Designing a minibinder for GTP cyclohydrolase-2

How can a small protein cover a surface where greasy side chains lie among charges and exposed backbone? This site on GTP cyclohydrolase-2 from Campylobacter hominis poses that problem, since burying hydrocarbon is generally favourable but taking water away from polar groups has a cost. Every structure and outcome here is computed, and none rests on a binding measurement.

Target sequence: MNIEISNVAKLPSRFGMFKVQAFKEDEKEHLVIIKEPYKEPVNIRIHSECLTGDAIGSLKCDCRDQLEESLKFIEKNGGMVIYLRQEGRNIGLFNKINAYNLQDKGLDTIEANHQLGFKTDERTYEIVDFILKYYKIKSINLLTNNPKKLMGLHNVKVAARVPIIIKPNKFNEKYLQTKKNEMGHLLDDNKKA

Starting binder sequence: QSFLEGYERLERELEQMLRQLERYQARLRAERRRNGGGQSAAEQRRDRAREARVQELIAELRDDLAEVRFNIEYLRRQAQ

Predicted complex (target, then binder):
């Protein structure tokens, strides 16, 4: 793994003033977004790129809401968001869009999900371990909605998991409608009004 | 506490959806047993694909429900 590290820059954002630093892992350019001061355990969000959510506001996921709330959290409390250019758990955007096409056609998603599940865990944690070691961080509060997300951070102590709280009214309506539509398709409950 | 109430409503909706899907899964398995080996190869592939899709959605909703319950637990602790 060949890693190049950029200089630090200041970045004004609608969520506050941050410092940013890039970590180039081979052909992938990851971004670390920093709000000082912070202390151990350091508040850390590990956010994998979701271009359709993060940039376009896709309703298929809550990725953008999680990113925004994480930025607000570190602006208030200090810490870092580690934004990883690992689209679709490293299957890439192209394959992700093709998987969406299969879902639109109602075809079997198991084959697409098999490709999505392979080889992501070790590589994701290796770059994160490197970044945290670079900043000399040894203990963290992990911002995550997955209560079992531990996997593969070998050089840091996870002192706590802190959920990313999203406003439930907005989340409930869009999220539930998306799931109800998927369920309706599977149940053949498609009677027209 | 409107956030907590919203997450609690989400929990109930997910539980209801899971119950509906689990009942449907049971019906598909029962129909498969009644039909036995009397189906064509194309029909068998279609039935297996449908059952696999149902199982996938059940797994997704269980994961979502676990995350919602994690948020509920956290929000309840903060209210104390």
């Amino acid at each position: 793994m060949n890693i190049e590290i950029s200089n630090v820059a200041k970045l004004p954002s609608r969520f506050g003033m941050f410092k940013v630093q890039a970590f180039k892992e081979d052909e992938k350019e990851h971004l670390v977004i920093i709000k000082e001061p912070y202390k151990e355990p350091v508040n850390i969000r590990i956010h994998s790129e979701c271009l359709t959510g993060d940039a376009i506001g896709s309703l298929k996921c809550d990725c953008r809401d999680q990113l925004e709330e994480s930025l607000k959290f570190i602006e208030k409390n200090g810490g870092m968001v580690i934004y990883l250019r690992q689209e679709g758990r490293n299957i890439g955007l192209f394959n992700k869009i093709n998987a969406y096409n299969l879902q639109d056609k109602g075809l079997d998603t198991i084959e697409a999900n098999h490709q999505l599940g392979f080889k992501t865990d070790e590589r994701t944690y290796e770059i994160v371990d490197f970044i945290l070691k670079y900043y000399k961080i040894k203990s963290i509060n992990l911002l995550t909605n997955n209560p079992k997300k531990l996997m593969g951070l070998h050089n840091v102590k996870v002192a706590a998991r802190v959920p990313i709280i999203i406003k439930p009214n907005k989340f409930n309506e869009k999220y539930l409608q998306t799931k109800k539509n998927e369920m309706g398709h599977l149940l053949d409950d498609n009677k027209k009004a | 506490q409107s956030f907590l109430e919203g997450y609690e409503r989400l929990e109930r909706e997910l539980e209801q959806m899971l119950r509906q899907l689990e009942r449907y899964q049971a019906r598909l398995r029962a129909e498969r047993r009644r039909n036995g080996g009397g189906q064509s190869a194309a029909e068998q592939r279609r039935d297996r694909a449908r059952e696999a899709r149902v199982q996938e959605l059940i797994a997704e909703l269980r994961d979502d429900l676990a995350e919602v319950r994690f948020n509920i637990e956290y929000l309840r602790r903060q209210a104390q």

The binder has 80 residues, so residues numbered above 100 are always the target's. Two binder helices lie across an extended stretch of the target around I165 and a helical stretch that includes Y175, M183 and L186. Each mutant is made from the best design so far and compared with it.

Does M to I at position 17 weaken binding? No, predicted binding looks unaffected, and the mutation is not kept. On the first helix, methionine reaches the target's K179, K180 and M183, while the shorter isoleucine reaches only K180. Binder L57 also loses M183, so these contacts seem to have some slack.

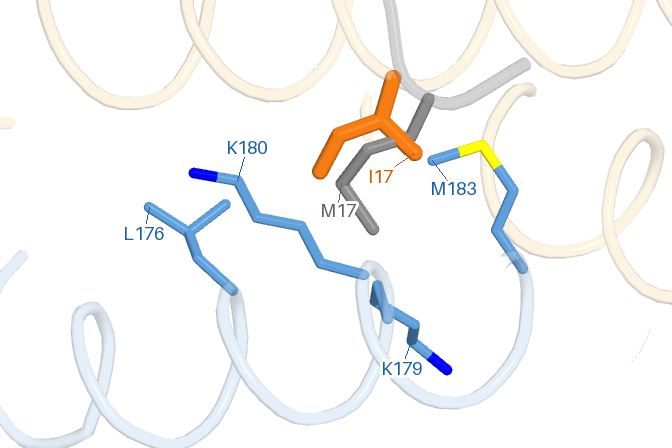
M to I at position 17, with the old side chain gray, the new one orange, and target L176, K179, K180 and M183 blue. Here and below, any dashes link polar atoms that lie close in one sampled model; the text follows the consensus of the predictions, so the two can differ.

Is complex formation favoured or disfavoured by G to Q at position 6 with R to A at position 9? Neither, by prediction, so both are set aside. In the first helix, glutamine rests on target P168, replacing glycine's backbone hydrogen bond to N172. R9 only grazes the target, so alanine probably has little to lose.

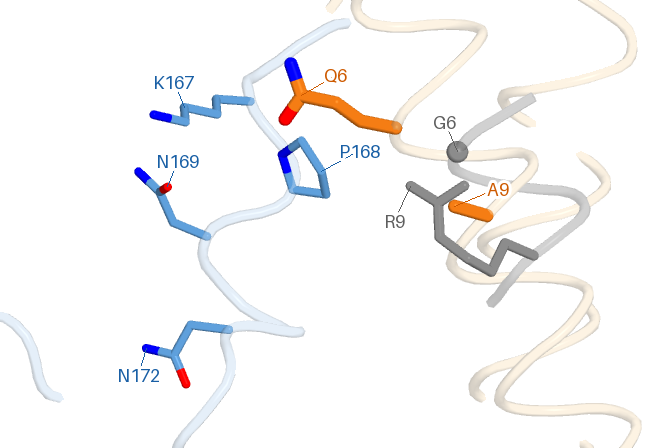
G to Q at position 6 and R to A at position 9, near target P168, N169 and N172.

Does a mutant with M to W at position 17, R to W at position 53 and Y to L at position 74 bind more tightly? No, predicted binding is far weaker, and it is discarded. The original residues span the site: M17 meets the target helix, R53 meets D108 and L186, and Y74 meets P163 and I165. Bulky tryptophans may crowd the interface, but the mutant cannot be placed reliably, and no single mutation can be blamed.

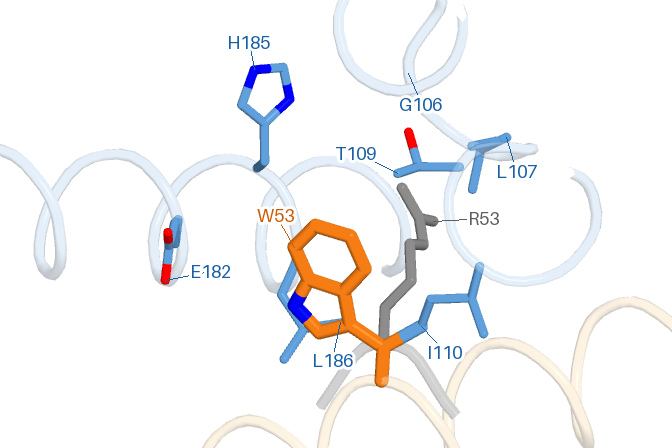
R to W at position 53, near target I110, E182 and L186.

Is affinity lost or gained with F to I at position 3, V to S at position 54 and L to V at position 57? Neither is predicted, and none is kept. F3 lies against target I165, K167 and P168, which isoleucine only brushes. On the second helix, valine gives up most of L57's contact with M183 and L186, while position 54 stays marginal. A new contact between Y24 and L186 may compensate.

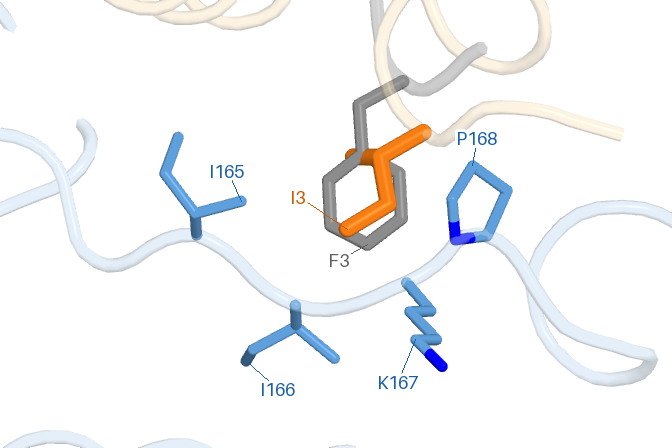
F to I at position 3, beside target I165 through P168.

Would Y to F at position 7, L to V at position 21 and D to Q at position 64 disrupt binding? No, modelled binding looks undisturbed, and the starting design stays. Phenylalanine loses the hydrogen bond to target I166's backbone, and glutamine loses both a hydrogen bond to Y175 and a salt bridge to K179. The three positions still touch P168, M183 and Y175 respectively, which may suffice alongside a new hydrogen bond from E60's backbone to Y175.

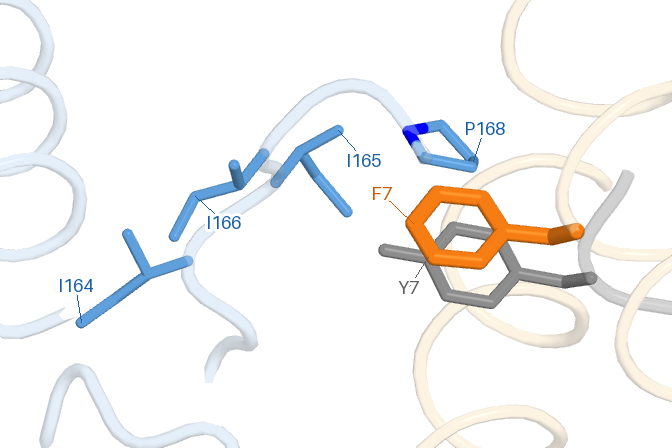
Y to F at position 7, beside target I166 and P168.

Would Y to V at position 7 with A to F at position 52 make binding worse or better? Worse, by prediction, so both are dropped. No dependable bound structure emerges. Since A52 has no stable target contact, one plausible cause is that valine is too short to replace the ring against P168, though the mutations are not tested separately.

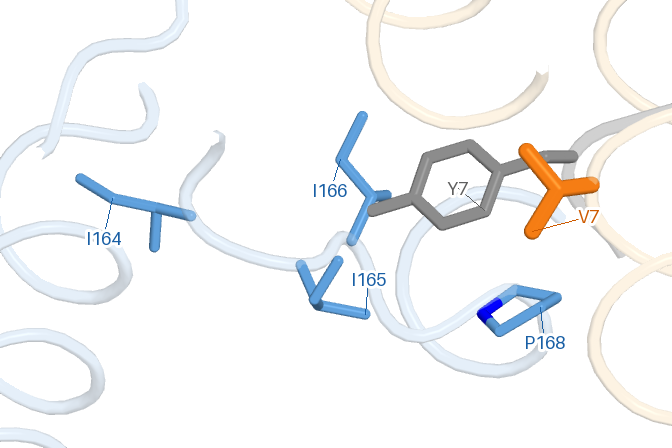
Y to V at position 7, beside target I166 and P168.

Do R to P at position 9, E to R at position 67 and L to G at position 75 weaken binding? Yes, they are predicted to, and none is kept. Beforehand, E67 touches target N145 and L75 touches I165; afterwards the binder's placement is uncertain. Proline and glycine both tend to destabilize helices, so the damage may involve the fold as well as the contacts.

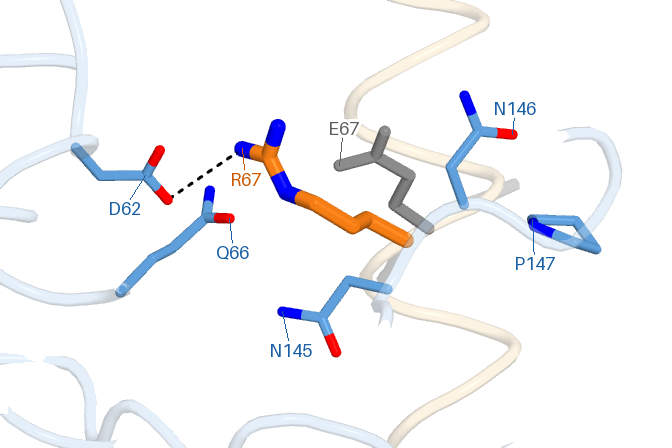
E to R at position 67, near target N145, N146 and P147.

Is complex formation favoured or disfavoured by N to Y at position 71? Neither, in the prediction, and asparagine stays. This second-helix residue trades contact with target I165 for contacts with N145, P163 and F171, including a hydrogen bond to N145. Touching more of the target need not improve a design.

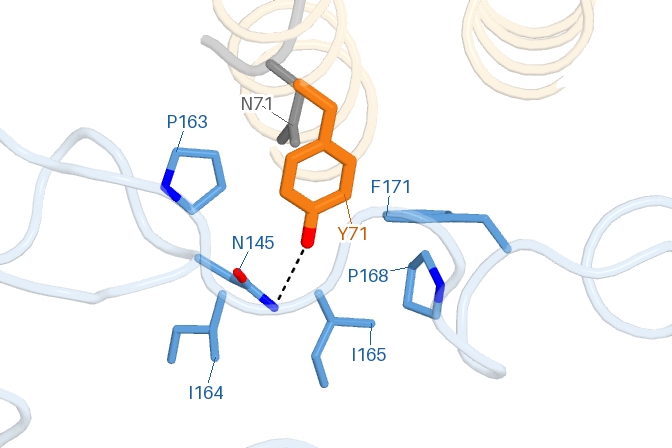
N to Y at position 71, among target N145, P163, I165 and F171.

Does the mutant with R to H at position 50 bind more tightly? Yes, it is predicted to, and it becomes the best design so far. Arginine at this second-helix position finds no lasting partner, whereas histidine settles against target L186. A compact ring may be easier to hold against leucine than a long, charged chain.

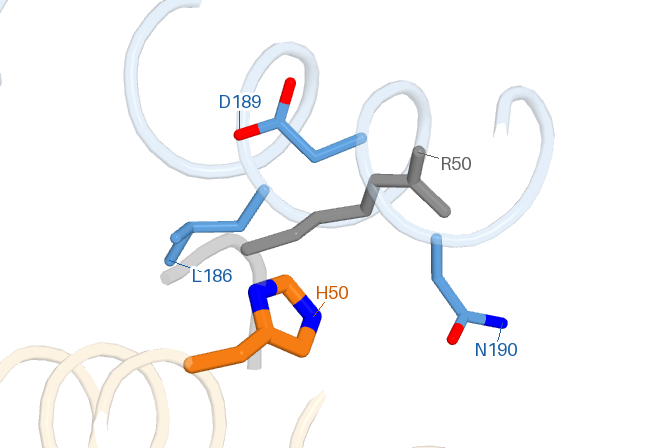
R to H at position 50, near target L186, D189 and N190.

Is affinity lost or gained with L to I at position 10, Y to F at position 24 and E to A at position 56? Computed affinity is about the same, so none is carried forward. Position 10 shifts from target N172 and L176 to P168 and F171, F24 adds L186, and alanine loses E56's contact with I110. H50 gains a hydrogen bond to L186's backbone. The gains and losses may cancel.

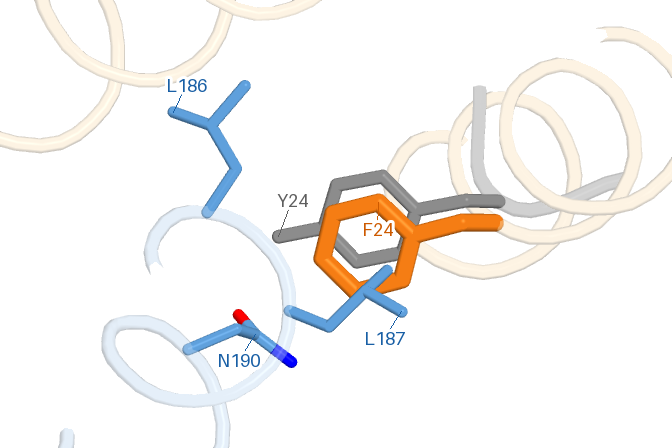
Y to F at position 24, beside target L186, L187 and N190.

Would F to Y at position 3, Q to R at position 20 and N to S at position 71 disrupt binding? No, they enhance predicted binding, and all three are kept. Y3 retains target I165, K167 and P168, R20 retains M183 and L187, and the small serine loosens contact with I165. H50 bonds to L186's backbone, but it also does so in the previous mutant without a net benefit. The contacts leave this gain unexplained.

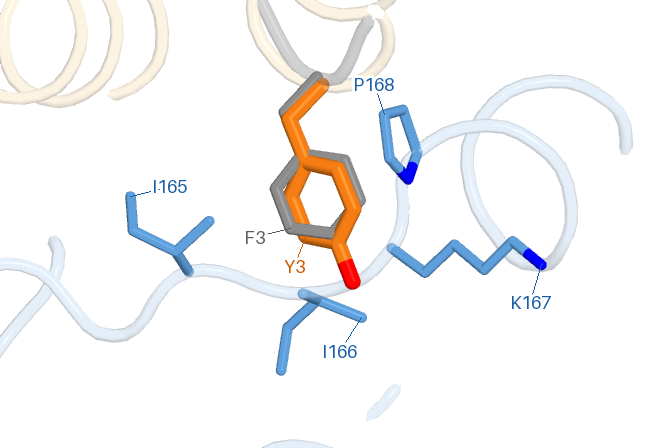
F to Y at position 3, beside target I165 through P168.

Would L to I at position 14 with Y to F at position 24 make binding worse or better? Better, as modelled, and both first-helix mutations are adopted. I14 still meets target Y175, while F24 keeps L187 and lets go of N190. V54 takes over from H50 in packing against L186. The hydrophobic fit may improve, but F24 also appears in an earlier mutant with no gain, and neither mutation earns sole credit.

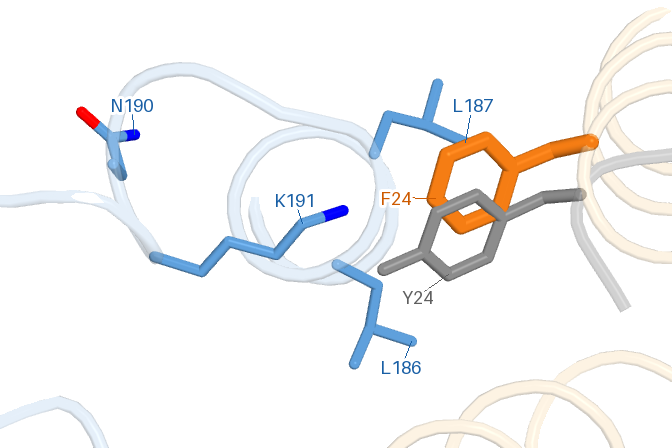
Y to F at position 24, near target L186, L187, N190 and K191.

Does L to Q at position 28 weaken binding? No, predicted binding holds level, and leucine stays. Glutamine gives this previously unengaged first-helix position a hydrogen bond to target N190, and H50 rests on L186 again. The new bond may merely replace those both amides would make with water.

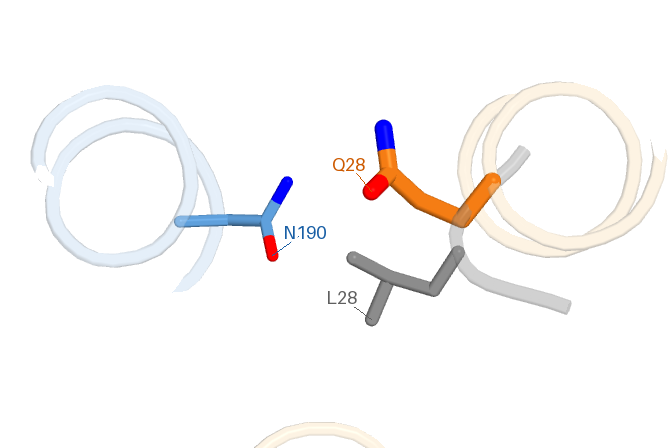
L to Q at position 28, beside target N190.

Is complex formation favoured or disfavoured by R to A at position 19? It is expected to be unaffected, and arginine stays. Neither side chain engages the target from this first-helix position, which probably explains the indifference.

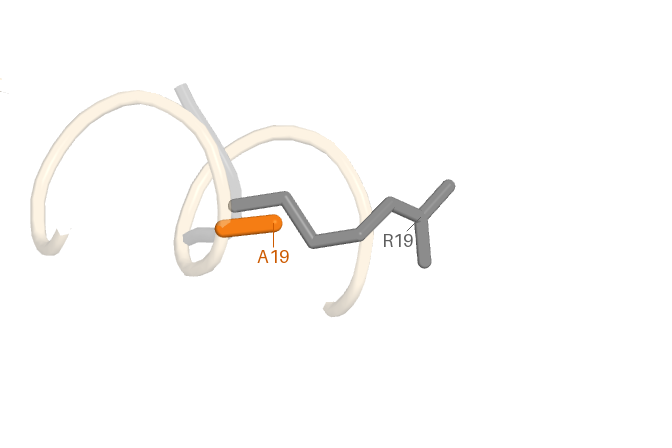
R to A at position 19, with no target residue near enough to show.

Does a mutant with Y to F at position 7, E to Y at position 13 and L to N at position 57 bind more tightly? No, computed binding is weaker, and it is rejected. F7 loses the hydrogen bond to target I166, Y13 loses the salt bridge to K180, and N57 keeps L186 but loses E182 and M183. M17 and V54 also shed contacts. Because F7 and a smaller residue at 57 are tolerated in earlier mutants, suspicion falls on the lost charge, a polar amide among greasy neighbours, or the combined losses.

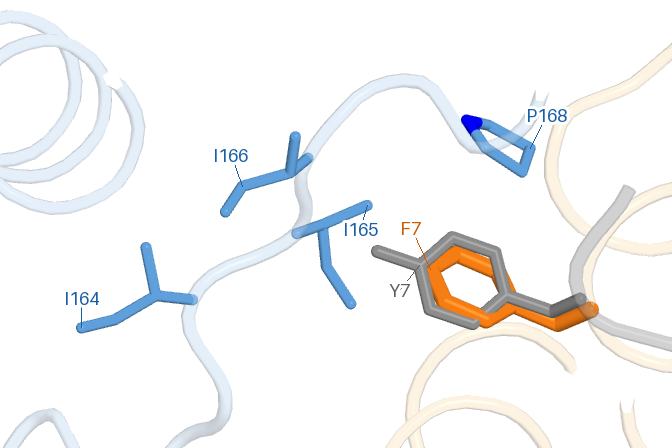
Y to F at position 7, near target I165, I166 and P168.

The best design overall carries Y3, I14, R20, F24, H50 and S71. It is predicted to bind far better than the start, and its interface is modelled with confidence.

Final binder sequence: QSYLEGYERLEREIEQMLRRLERFQARLRAERRRNGGGQSAAEQRRDRAHEARVQELIAELRDDLAEVRFSIEYLRRQAQ

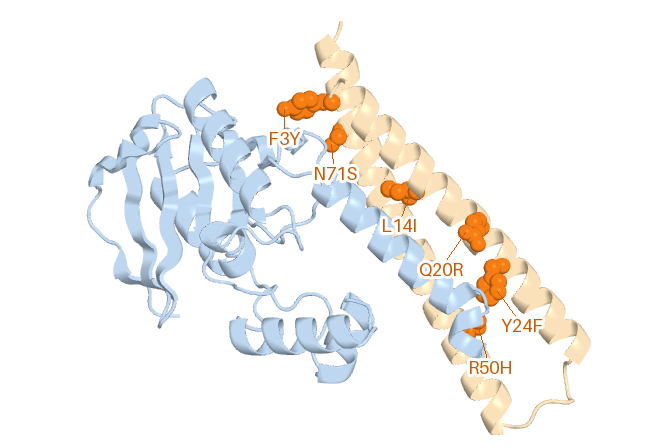
The final complex, with the target pale blue, the binder pale orange, and side chains that differ from the start as orange spheres.

For this target, the predictions favour broad, largely hydrophobic coverage. Aromatic residues at binder positions 3, 7, 70 and 74, with L75, cover the target from R161 to P168. Nonpolar side chains at 10, 14, 17, 21, 24, 54, 57 and 61 follow the target from Y175 to L187. Histidine at 50, beside L186, is the only gain traced to a single mutation. Acidic residues at 13 and 60 pair with K180 and K179, and R53 pairs with E111.

Extra hydrogen bonds from 28 or 71 bring no predicted benefit. The warnings all come from combined mutations and so are tentative: avoid tryptophans at 17 and 53 together with loss of the ring at 74, a small side chain at 7, proline or glycine within the helices, and a polar residue at 57 combined with loss of the acid at 13.